Antibody substitutions against the KH-like domain of Der

The target is the KH-like domain of the GTPase Der from Solidesulfovibrio magneticus.

Target sequence: IRIGTGELNRAMRASLDKHQPPLVNGRRAKFYYLTQAADAPPTFVFFVSDTERVRDSYIKYLENSLRKLFGIATAPVKVVCRASH

Starting antibody Fv, numbered sequentially along each chain: VH: EVQLVESGGGLVQPGGSLRLSCVASGLTFSGADLSWVRQAPGKGLEWVSAIDWDDDDTYYSDSVKGRFTISRDSSMNTLYLQMDSLRVEDTAVYFCARPYGVYYGGKYTPTLGLGYWGQGTLVTVSS VL: QSVVTQPPSVSAAPGQKVTISCSGGSFNIGIFPVSWYQQLPGTAPKLLIYDNDERPSGIPDRFSGSKSGTSATLDITGLQTGDEADYYCGTKDSSFTRTVFGGGTKLTVL

Computed backbone of the complex, before any changes:
């Protein structure tokens, strides 16, 4: 499955609005952008302010949101976070 | 209707300072980066600086970092650019710009495209 | 030199199609969406395309965008004399927070 860039990012923003990232050391991770880097398995890359503030449980929430919104019920999905350098 | 109006441009000597203002009217939305983009006479567009409207994180091009300061006053819906240590190569028309937004799930959501631009204010740095 | 490059000029006759390219790398266009801007002489830029291929309200469908790999294109069909302008592509750089523009393409309608 391949999802368009606009749809992915609107879905990400909706997911962030519903449940914002938790505070870690007084700040929340910022999620700048989402891409699909591969089709099989679908691989989603989140571009974030820093990876230290992204909890595994929050990443699972984002994965589950994408599965619901795009009907990816049983297929394996990879989710990766990247920070800028 | 969104309107952006820049002011504060003028003639200044090298090493001088100017403060630009951009007053926004119309629909306001959260999550947007507001930007300054400049265009030297006869040249292309150059991104200068942006500020995150929600948390005031600031970003600068390498050409202006350390000399320019972007800020805002949310109570007056105004974006500022303080320009210090001006150089001849800073001569340009300065535009402020805001992201284009779309409705998604009943909420006005910004895109990465700059959909709203002012008409610009000219800064001339000359001896 | 711009990190993202465009041809300096293109030309075509009224009614024809023109294609303007925007070439970058893996850490800008290869990741981030491309926007396209029209700048008529003496005016502010106007957004034509966002998110690679989407049009804001009011932009006719004879303007279309696409992206493949590290390159993007703007297609303009049914050229009109009023399309004579400078065209810029824009995207994000590897910092995720800075915008970069191409050097611009002057379109002449002959």
């Amino acid at each position: 499955i391949r999802i368009g860039t606009g749809e992915l990012n609107r879905a990400m923003r909706a997911s962030l609005d519903k449940h914002q990232p938790p505070l870690v050391n007084g700040r929340r991770a910022k999620f700048y952008y989402l891409t699909q880097a591969a089709d099989a398995p679908p691989t989603f890359v989140f571009f974030v302010s820093d990876t230290e503030r992204v909890r595994d449980s929050y990443i699972k929430y984002l994965e589950n949101s994408l599965r619901k919104l795009f009907g990816i019920a049983t297929a394996p999905v990879k989710v990766v976070c990247r920070a800028s350098h | 209707e969104v309107q952006l109006v820049e002011s504060g441009g003028g003639l200044v000597q090298p090493g001088g300072s100017l403060r630009l203002s951009c007053v926004a009217s119309g629909l306001t939305f959260s999550g947007a980066d507001l930007s300054w983009v400049r265009q030297a006479p006869g040249k292309g567009l150059e991104w200068v600086s942006a500020i995150d409207w929600d948390d005031d994180d600031t970003y600068y091009s390498d050409s202006v970092k350390g000399r320019f300061t972007i800020s805002r006053d949310s109570s007056m819906n105004t974006l500022y650019l303080q320009m210090d240590s001006l150089r001849v190569e800073d001569t340009a028309v300065y535009f402020c710009a805001r992201p284009y937004g779309v409705y998604y799930g009943g909420k006005y959501t910004p895109t990465l495209g700059l959909g709203y631009w002012g008409q610009g204010t000219l800064v001339t740095v000359s001896s | 030199q711009s990190v993202v490059t465009q041809p300096p000029s293109v030309s075509a006759a009224p009614g024809q199609k023109v294609t303007i390219s925007c070439s970058g790398g893996s850490f800008n266009i290869g990741i981030f969406p491309v926007s396209w801007y029209q700048q008529l002489p003496g005016t502010a830029p106007k957004l034509l395309i966002y998110d690679n291929d989407e049009r804001p309200s009011g932009i006719p469908d004879r303007f279309s965008g696409s992206k493949s790999g590290t390159s993007a294109t703007l297609d303009i069909t049914g050229l009109q004399t009023g399309d004579e302008a400078d065209y810029y592509c824009g995207t994000k750089d590897s910092s995720f927070t800075r915008t970069v523009f191409g050097g611009g393409t002057k379109l002449t309608v002959l």

All structures and binding effects here are computed, not measured, and may be mistaken.

1. The starting design is the first baseline. Heavy-chain D55V replaces a CDR-H2 aspartate that forms a salt bridge with K30 in a target loop. Predicted affinity falls sharply, and the model cannot place the mutant reliably. Valine cannot pair with lysine, so the lost charge probably matters.

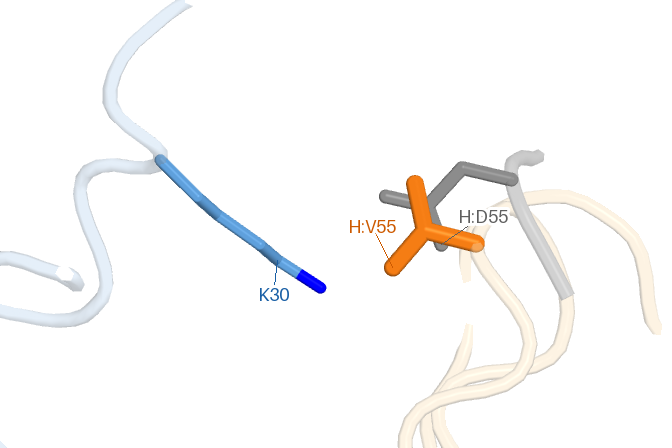
Heavy-chain D55V near target K30, with the old side chain gray, the new one orange and target residues blue. Dashes in these pictures mark polar contacts in a single prediction; the description keeps to bonds found in a majority of the models.

2. Heavy-chain Y104E joins light-chain I31R/P33E. Y104, in CDR-H3, lies against the target's helical R10, A11 and A14, while CDR-L1 residues I31 and P33 meet target strand residues F47 and Y33, respectively. The mutant comes out far behind in the prediction, with no dependable pose. Three charges on largely nonpolar contacts may be costly to bury.

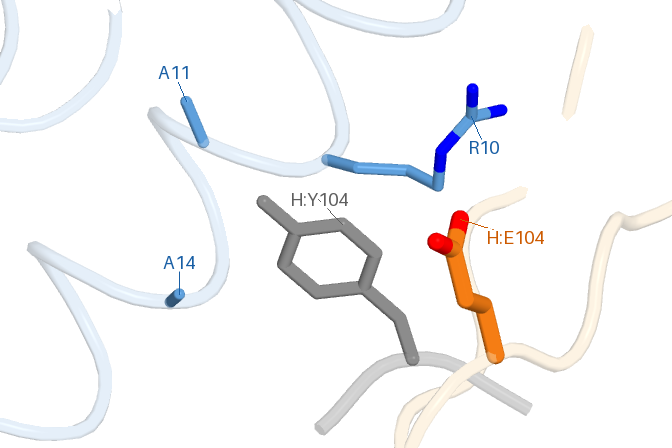
Heavy-chain Y104E beside target R10, A11 and A14.

3. Heavy-chain D52Y/Y59F/Y104I alters a salt bridge (D52) and a hydrogen bond (Y59) to target K30, along with the tyrosine on the target helix. It ranks worse, and its placement is uncertain. Removing two polar partners of the lysine is a plausible cause, though losing the ring at 104 could contribute.

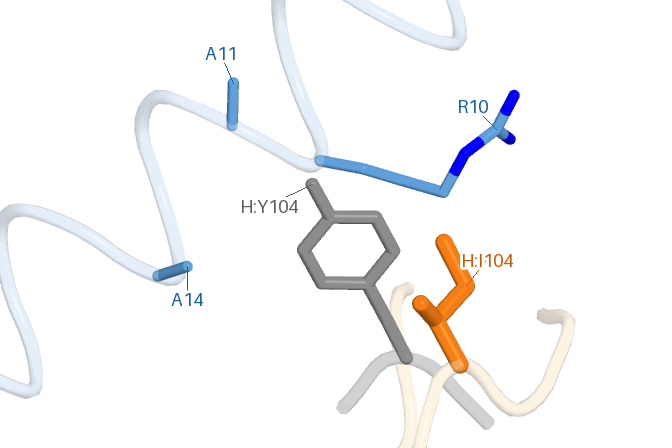
Heavy-chain Y104I with target R10, A11 and A14.

4. In heavy-chain G31R/T109I, the CDR-H1 glycine has no consistent target contact, and the CDR-H3 threonine rests against target R13. Predicted affinity rises, and this mutant becomes the baseline. R31 forms a salt bridge with target D17, while I109 keeps the R13 contact. The new charge pair may help, as may a greasier neighbor for the arginine's hydrocarbon stem.

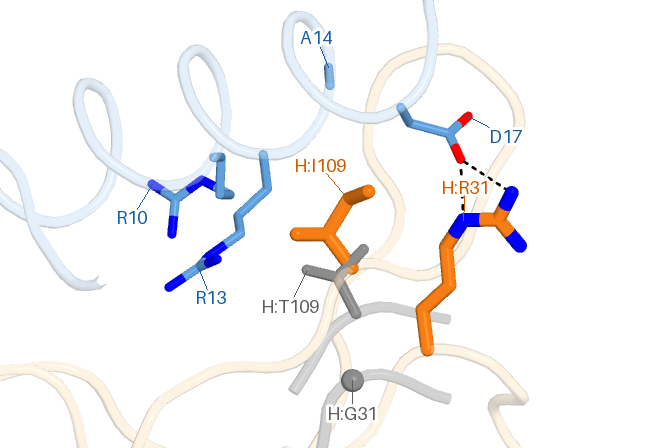
Heavy-chain T109I and G31R with target R10, R13, A14 and D17.

5. Light-chain S94L/F96V changes CDR-L3, where S94 grazes target S84 and H85, and F96 nestles against target Y32, F47, A83 and S84. The mutant ranks far worse and has no trustworthy pose. Valine is probably too small to cover this aromatic patch, although the leucine may share the blame.

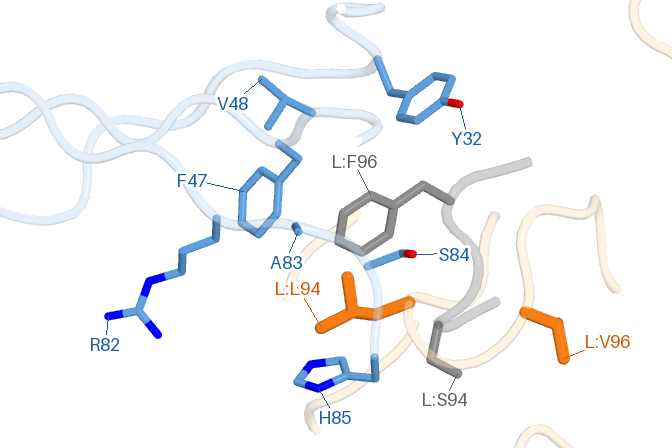
Light-chain F96V and S94L, overlaid on the baseline's pose, near target Y32, F47, A83, S84 and H85.

6. Heavy-chain R31H and light-chain P33K replace the arginine paired with target D17 and the proline against target Y33. A steep drop in predicted affinity follows, with the binding position unresolved. Mostly neutral histidine likely weakens the charge pair, and lysine brings a charge to a nonpolar contact.

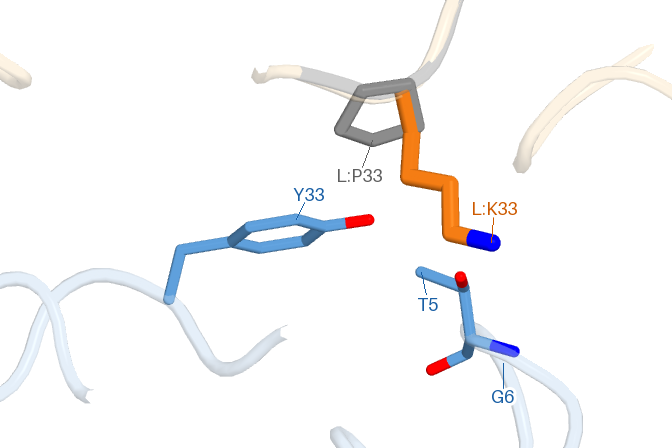
Light-chain P33K, overlaid on the baseline's pose, near target T5, G6 and Y33.

7. Heavy-chain R31P/I109T is combined with light-chain E54S. R31 pairs with target D17, I109 touches target R13, and E54, in CDR-L2, pairs with target R10. This mutant lands well behind in the prediction. P31 and S54 make no lasting target contact, while T109 touches target R10 and R13. Losing two salt bridges to the helix seems the likeliest explanation.

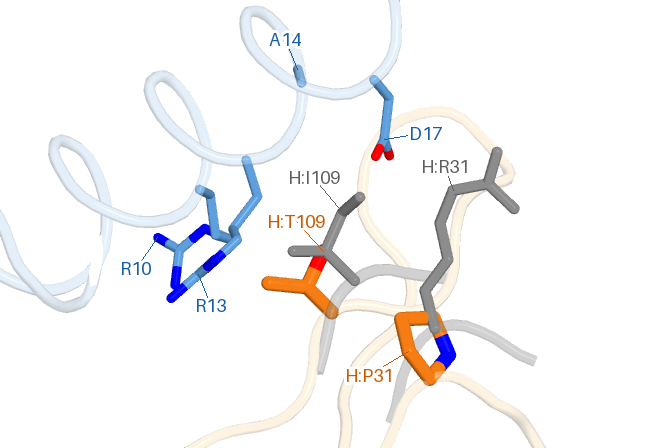
Heavy-chain I109T and R31P with target R10, R13, A14 and D17.

8. Heavy-chain D57P comes with light-chain F27L. D57 forms salt bridges with target R27 and K30, and F27 leans on the target's terminal H85. Predicted affinity falls a long way, and no clear pose emerges. Proline removes another acid from the basic loop's reach and may distort CDR-H2, but its effect cannot be separated from the leucine's.

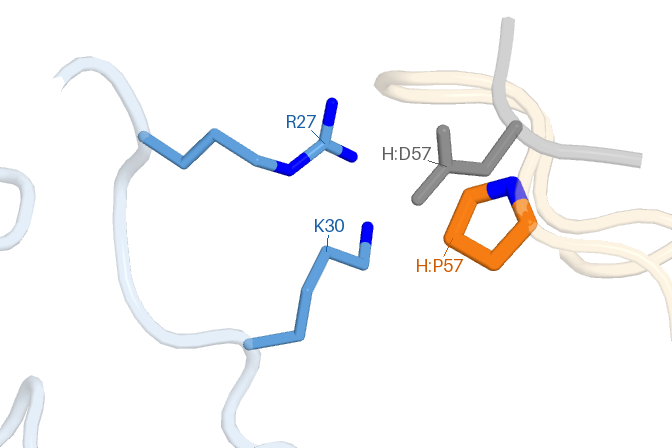
Heavy-chain D57P near target R27 and K30.

9. Heavy-chain I109F accompanies light-chain P33L/K92I. I109 contacts target R13, P33 contacts target Y33, and K92, in CDR-L3, has no regular partner on the target. The mutant comes out ahead in the prediction and is the new baseline. F109 spreads over target R13, A14 and D17. L33 reaches target T5, G6 and Y33, and I92 also meets that tyrosine. Light-chain L33 and I31 both form backbone hydrogen bonds with target Y33, and further backbone bonds link light-chain S95 to target S84 and heavy-chain P110 to target R13. A few contacts disappear, including light-chain I31 with target F47. A snugger nonpolar fit around target Y33 may explain the gain, though no substitution is isolated here.

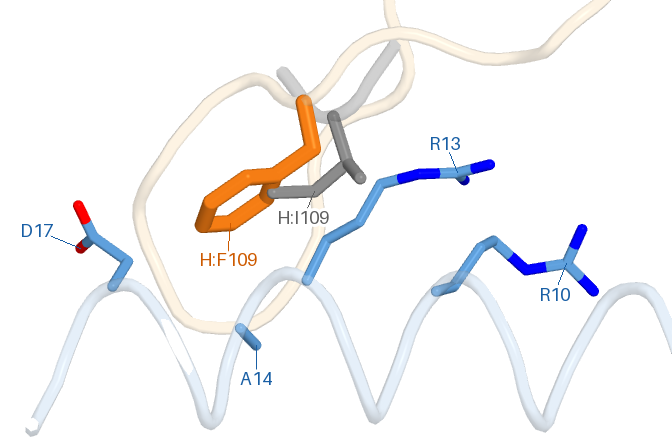
Heavy-chain I109F with target R10, R13, A14 and D17.

10. Light-chain D51G/F96Y changes a CDR-L2 aspartate that touches target G6 and pairs with target R10, plus the phenylalanine now against target Y32, Y33 and F47. It ranks much worse, and the model settles on no arrangement. The missing salt bridge could be responsible, or the added hydroxyl may fit poorly among the rings.

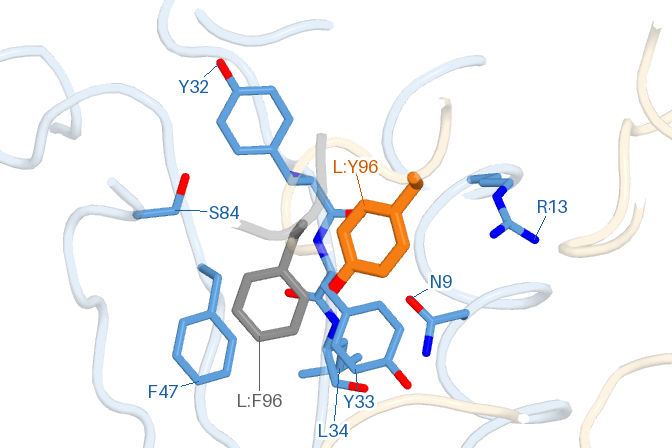
Light-chain F96Y, overlaid on the baseline's pose, near target Y32, Y33 and F47.

11. Heavy-chain R31N is tested with light-chain L33H/I92R. R31 pairs with target D17, L33 contacts target T5, G6 and Y33, and I92 adjoins target Y33. Predicted affinity falls heavily, leaving the pose in doubt. Asparagine cannot form the salt bridge, and two polar side chains probably suit the tyrosine's surroundings poorly.

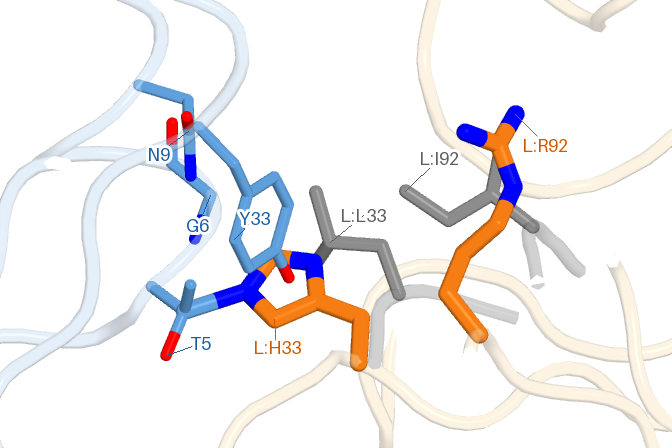
Light-chain L33H and I92R with target T5, G6, N9 and Y33.

12. Heavy-chain D52E and light-chain I31P alter a salt bridge to target K30 and a backbone hydrogen bond to target Y33. The prediction puts this mutant far behind, without a reliable placement. Glutamate keeps the charge but may be too long, while proline lacks an amide hydrogen and could bend CDR-L1 away from the strand.

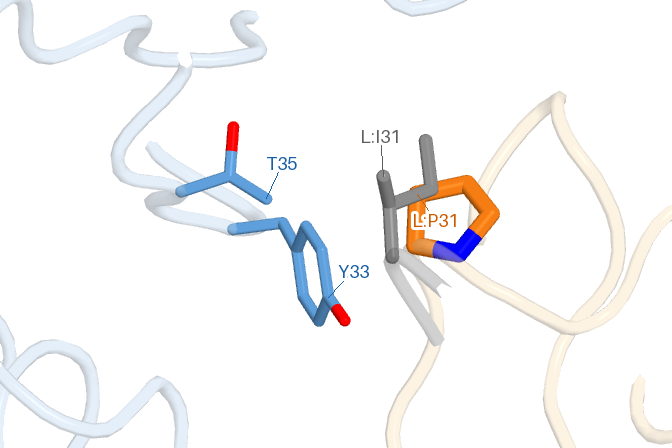
Light-chain I31P near target Y33 and T35.

13. Heavy-chain F109I alone replaces the ring lying over target R13, A14 and D17. The mutant ranks better and takes over as the baseline. I109 contacts target R10, R13 and A14. Heavy-chain Y104 leaves target A14, gains a hydrogen bond to target E7 and touches target L69, while heavy-chain V102 and P110 loosen their contacts with the helix. The smaller side chain may let CDR-H3 settle more comfortably. The result also suggests that the light-chain pair, rather than the phenylalanine, drove the gain in mutant 9.

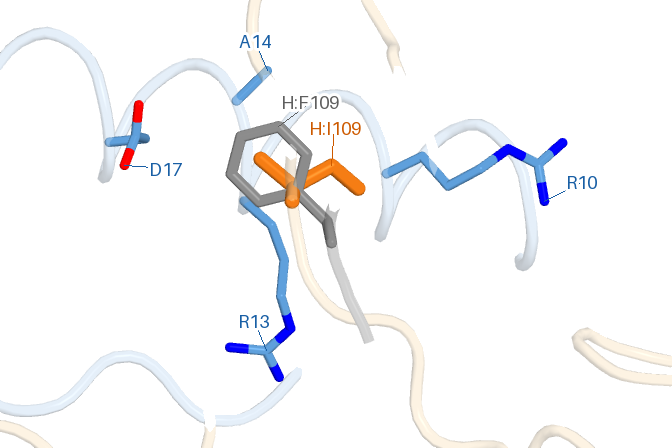
Heavy-chain F109I with target R10, R13, A14 and D17.

14. Light-chain L33H, now by itself, replaces the leucine that contacts target T5, G6, N9 and Y33 and makes a backbone hydrogen bond to the last. Predicted affinity falls markedly. Yet histidine keeps all these contacts and adds hydrogen bonds to the backbone of target T5 and G6, so the local contacts do not explain the result. Burying a polar ring may cost more than those bonds return, and heavy-chain Y104 also loses its packing against target E7 and L69.

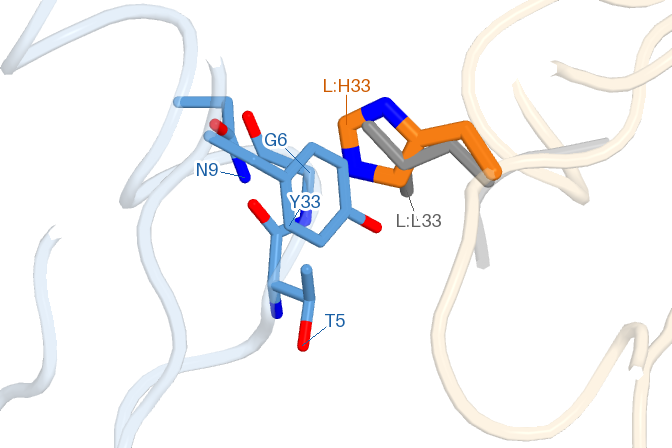
Light-chain L33H with target T5, G6, N9 and Y33.

15. Heavy-chain R31K/P110Y joins light-chain L33Y. R31 pairs with target D17, P110 only brushes target R13, and L33 sits between the target's helix and Y33. The mutant ranks far worse. K31 keeps the salt bridge and Y110 remains marginal, but the new light-chain tyrosine touches only target N9 and loses the backbone bond. Heavy-chain Y104 also parts from target E7 and L69. A ring too bulky for the leucine's space is a reasonable, unproven explanation.

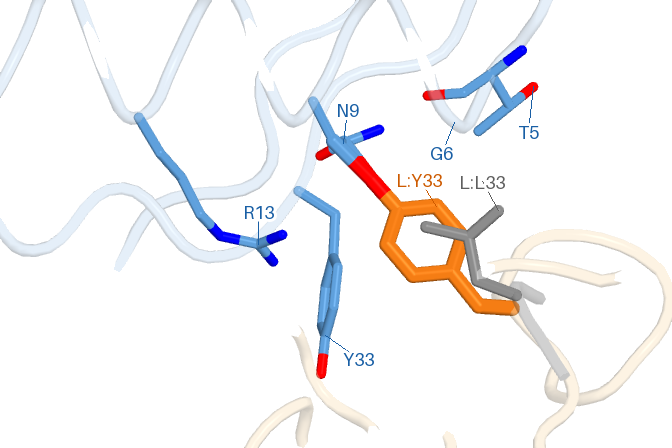
Light-chain L33Y with target T5, G6, N9, R13 and Y33.

16. Heavy-chain V102E/Y104H changes a valine that skims target R10 and the tyrosine that hydrogen-bonds to target E7 and lies against target R10, A11 and L69. It comes out far behind in the prediction, with no convincing pose. Histidine probably cannot match the tyrosine's reach and surface, and the glutamate may add a penalty of its own.

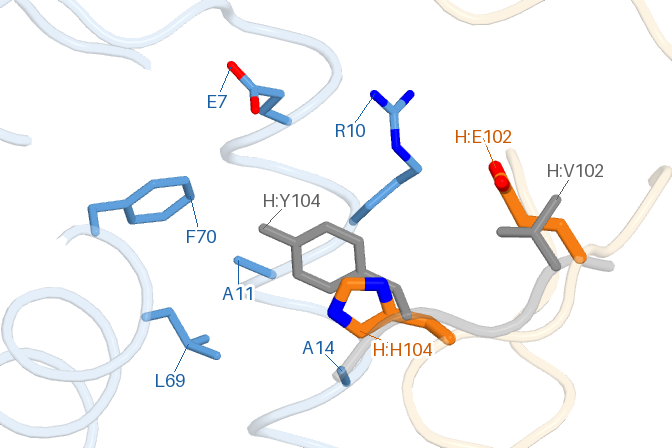
Heavy-chain Y104H and V102E with target E7, R10, A11, A14, L69 and F70.

17. Heavy-chain V102P changes only that valine at the edge of target R10. Predicted affinity falls. Proline touches the arginine just as lightly, but heavy-chain Y104 gives up target E7 and L69 and returns to A14. Position 102 may therefore matter through the shape it gives CDR-H3.

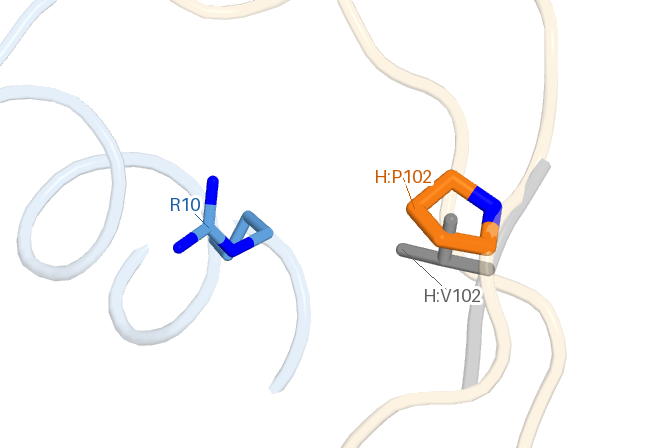
Heavy-chain V102P near target R10.

18. Heavy-chain G105R and light-chain I31L replace a glycine in slight contact with target L69 and the isoleucine whose backbone bonds to target Y33. The mutant ranks about level, so the baseline stays. R105 forms a salt bridge with target E7, touches target L69 and hydrogen-bonds to its backbone, while L31 preserves the bond to the strand. Heavy-chain Y104 trades target L69 for A14. The gains may be offset by that shift or by the cost of immobilizing an arginine.

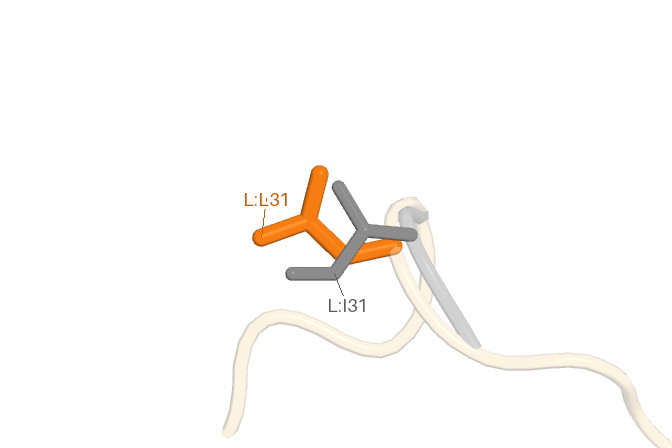
Light-chain I31L, with no target residue close enough to be drawn.

The best design overall is mutant 13, carrying heavy-chain G31R/T109I and light-chain P33L/K92I. It ranks far better than the starting design, and its interface is modelled with confidence.

Final sequence: VH: EVQLVESGGGLVQPGGSLRLSCVASGLTFSRADLSWVRQAPGKGLEWVSAIDWDDDDTYYSDSVKGRFTISRDSSMNTLYLQMDSLRVEDTAVYFCARPYGVYYGGKYIPTLGLGYWGQGTLVTVSS VL: QSVVTQPPSVSAAPGQKVTISCSGGSFNIGIFLVSWYQQLPGTAPKLLIYDNDERPSGIPDRFSGSKSGTSATLDITGLQTGDEADYYCGTIDSSFTRTVFGGGTKLTVL

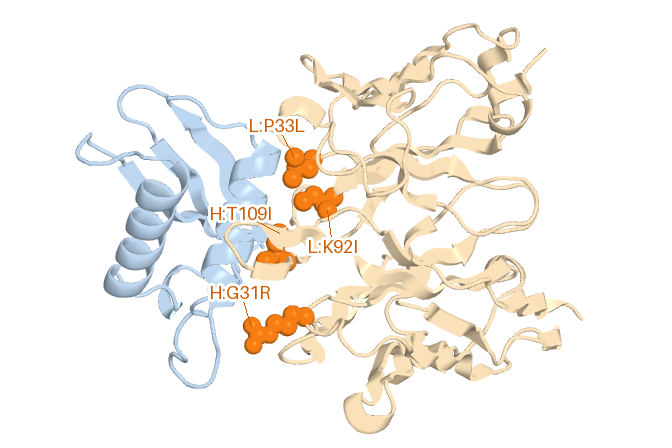
The final complex, with the target pale blue, the binder pale orange and side chains that differ from the start as orange spheres.

The predictions favor a binder that matches this target's charges. Heavy-chain D52, D55 and D57 gather at the loop bearing target R27 and K30, and light-chain D51 and E54 pair with target R10. Target D17 takes positive partners, heavy-chain R31 and K107. Of these positions, only D55 is tested alone.

Around target Y33, the predictions favor aliphatic side chains: light-chain L33 and I92, together with heavy-chain L112. Backbone hydrogen bonds from light-chain positions 31 and 33 secure the same strand, and light-chain F96 supplies a ring for target Y32, Y33 and F47. Along the helix, isoleucine is preferred to phenylalanine at heavy-chain 109, and every mutant that replaces heavy-chain Y104 ranks worse, though always with other substitutions present.

The predictions argue against removing salt bridges, putting charged, polar or bulky residues at light-chain 33, and introducing proline into the contacting loops. Extra hydrogen bonds or a larger side chain do not by themselves raise predicted affinity, so each is best judged alongside what happens to its neighbors.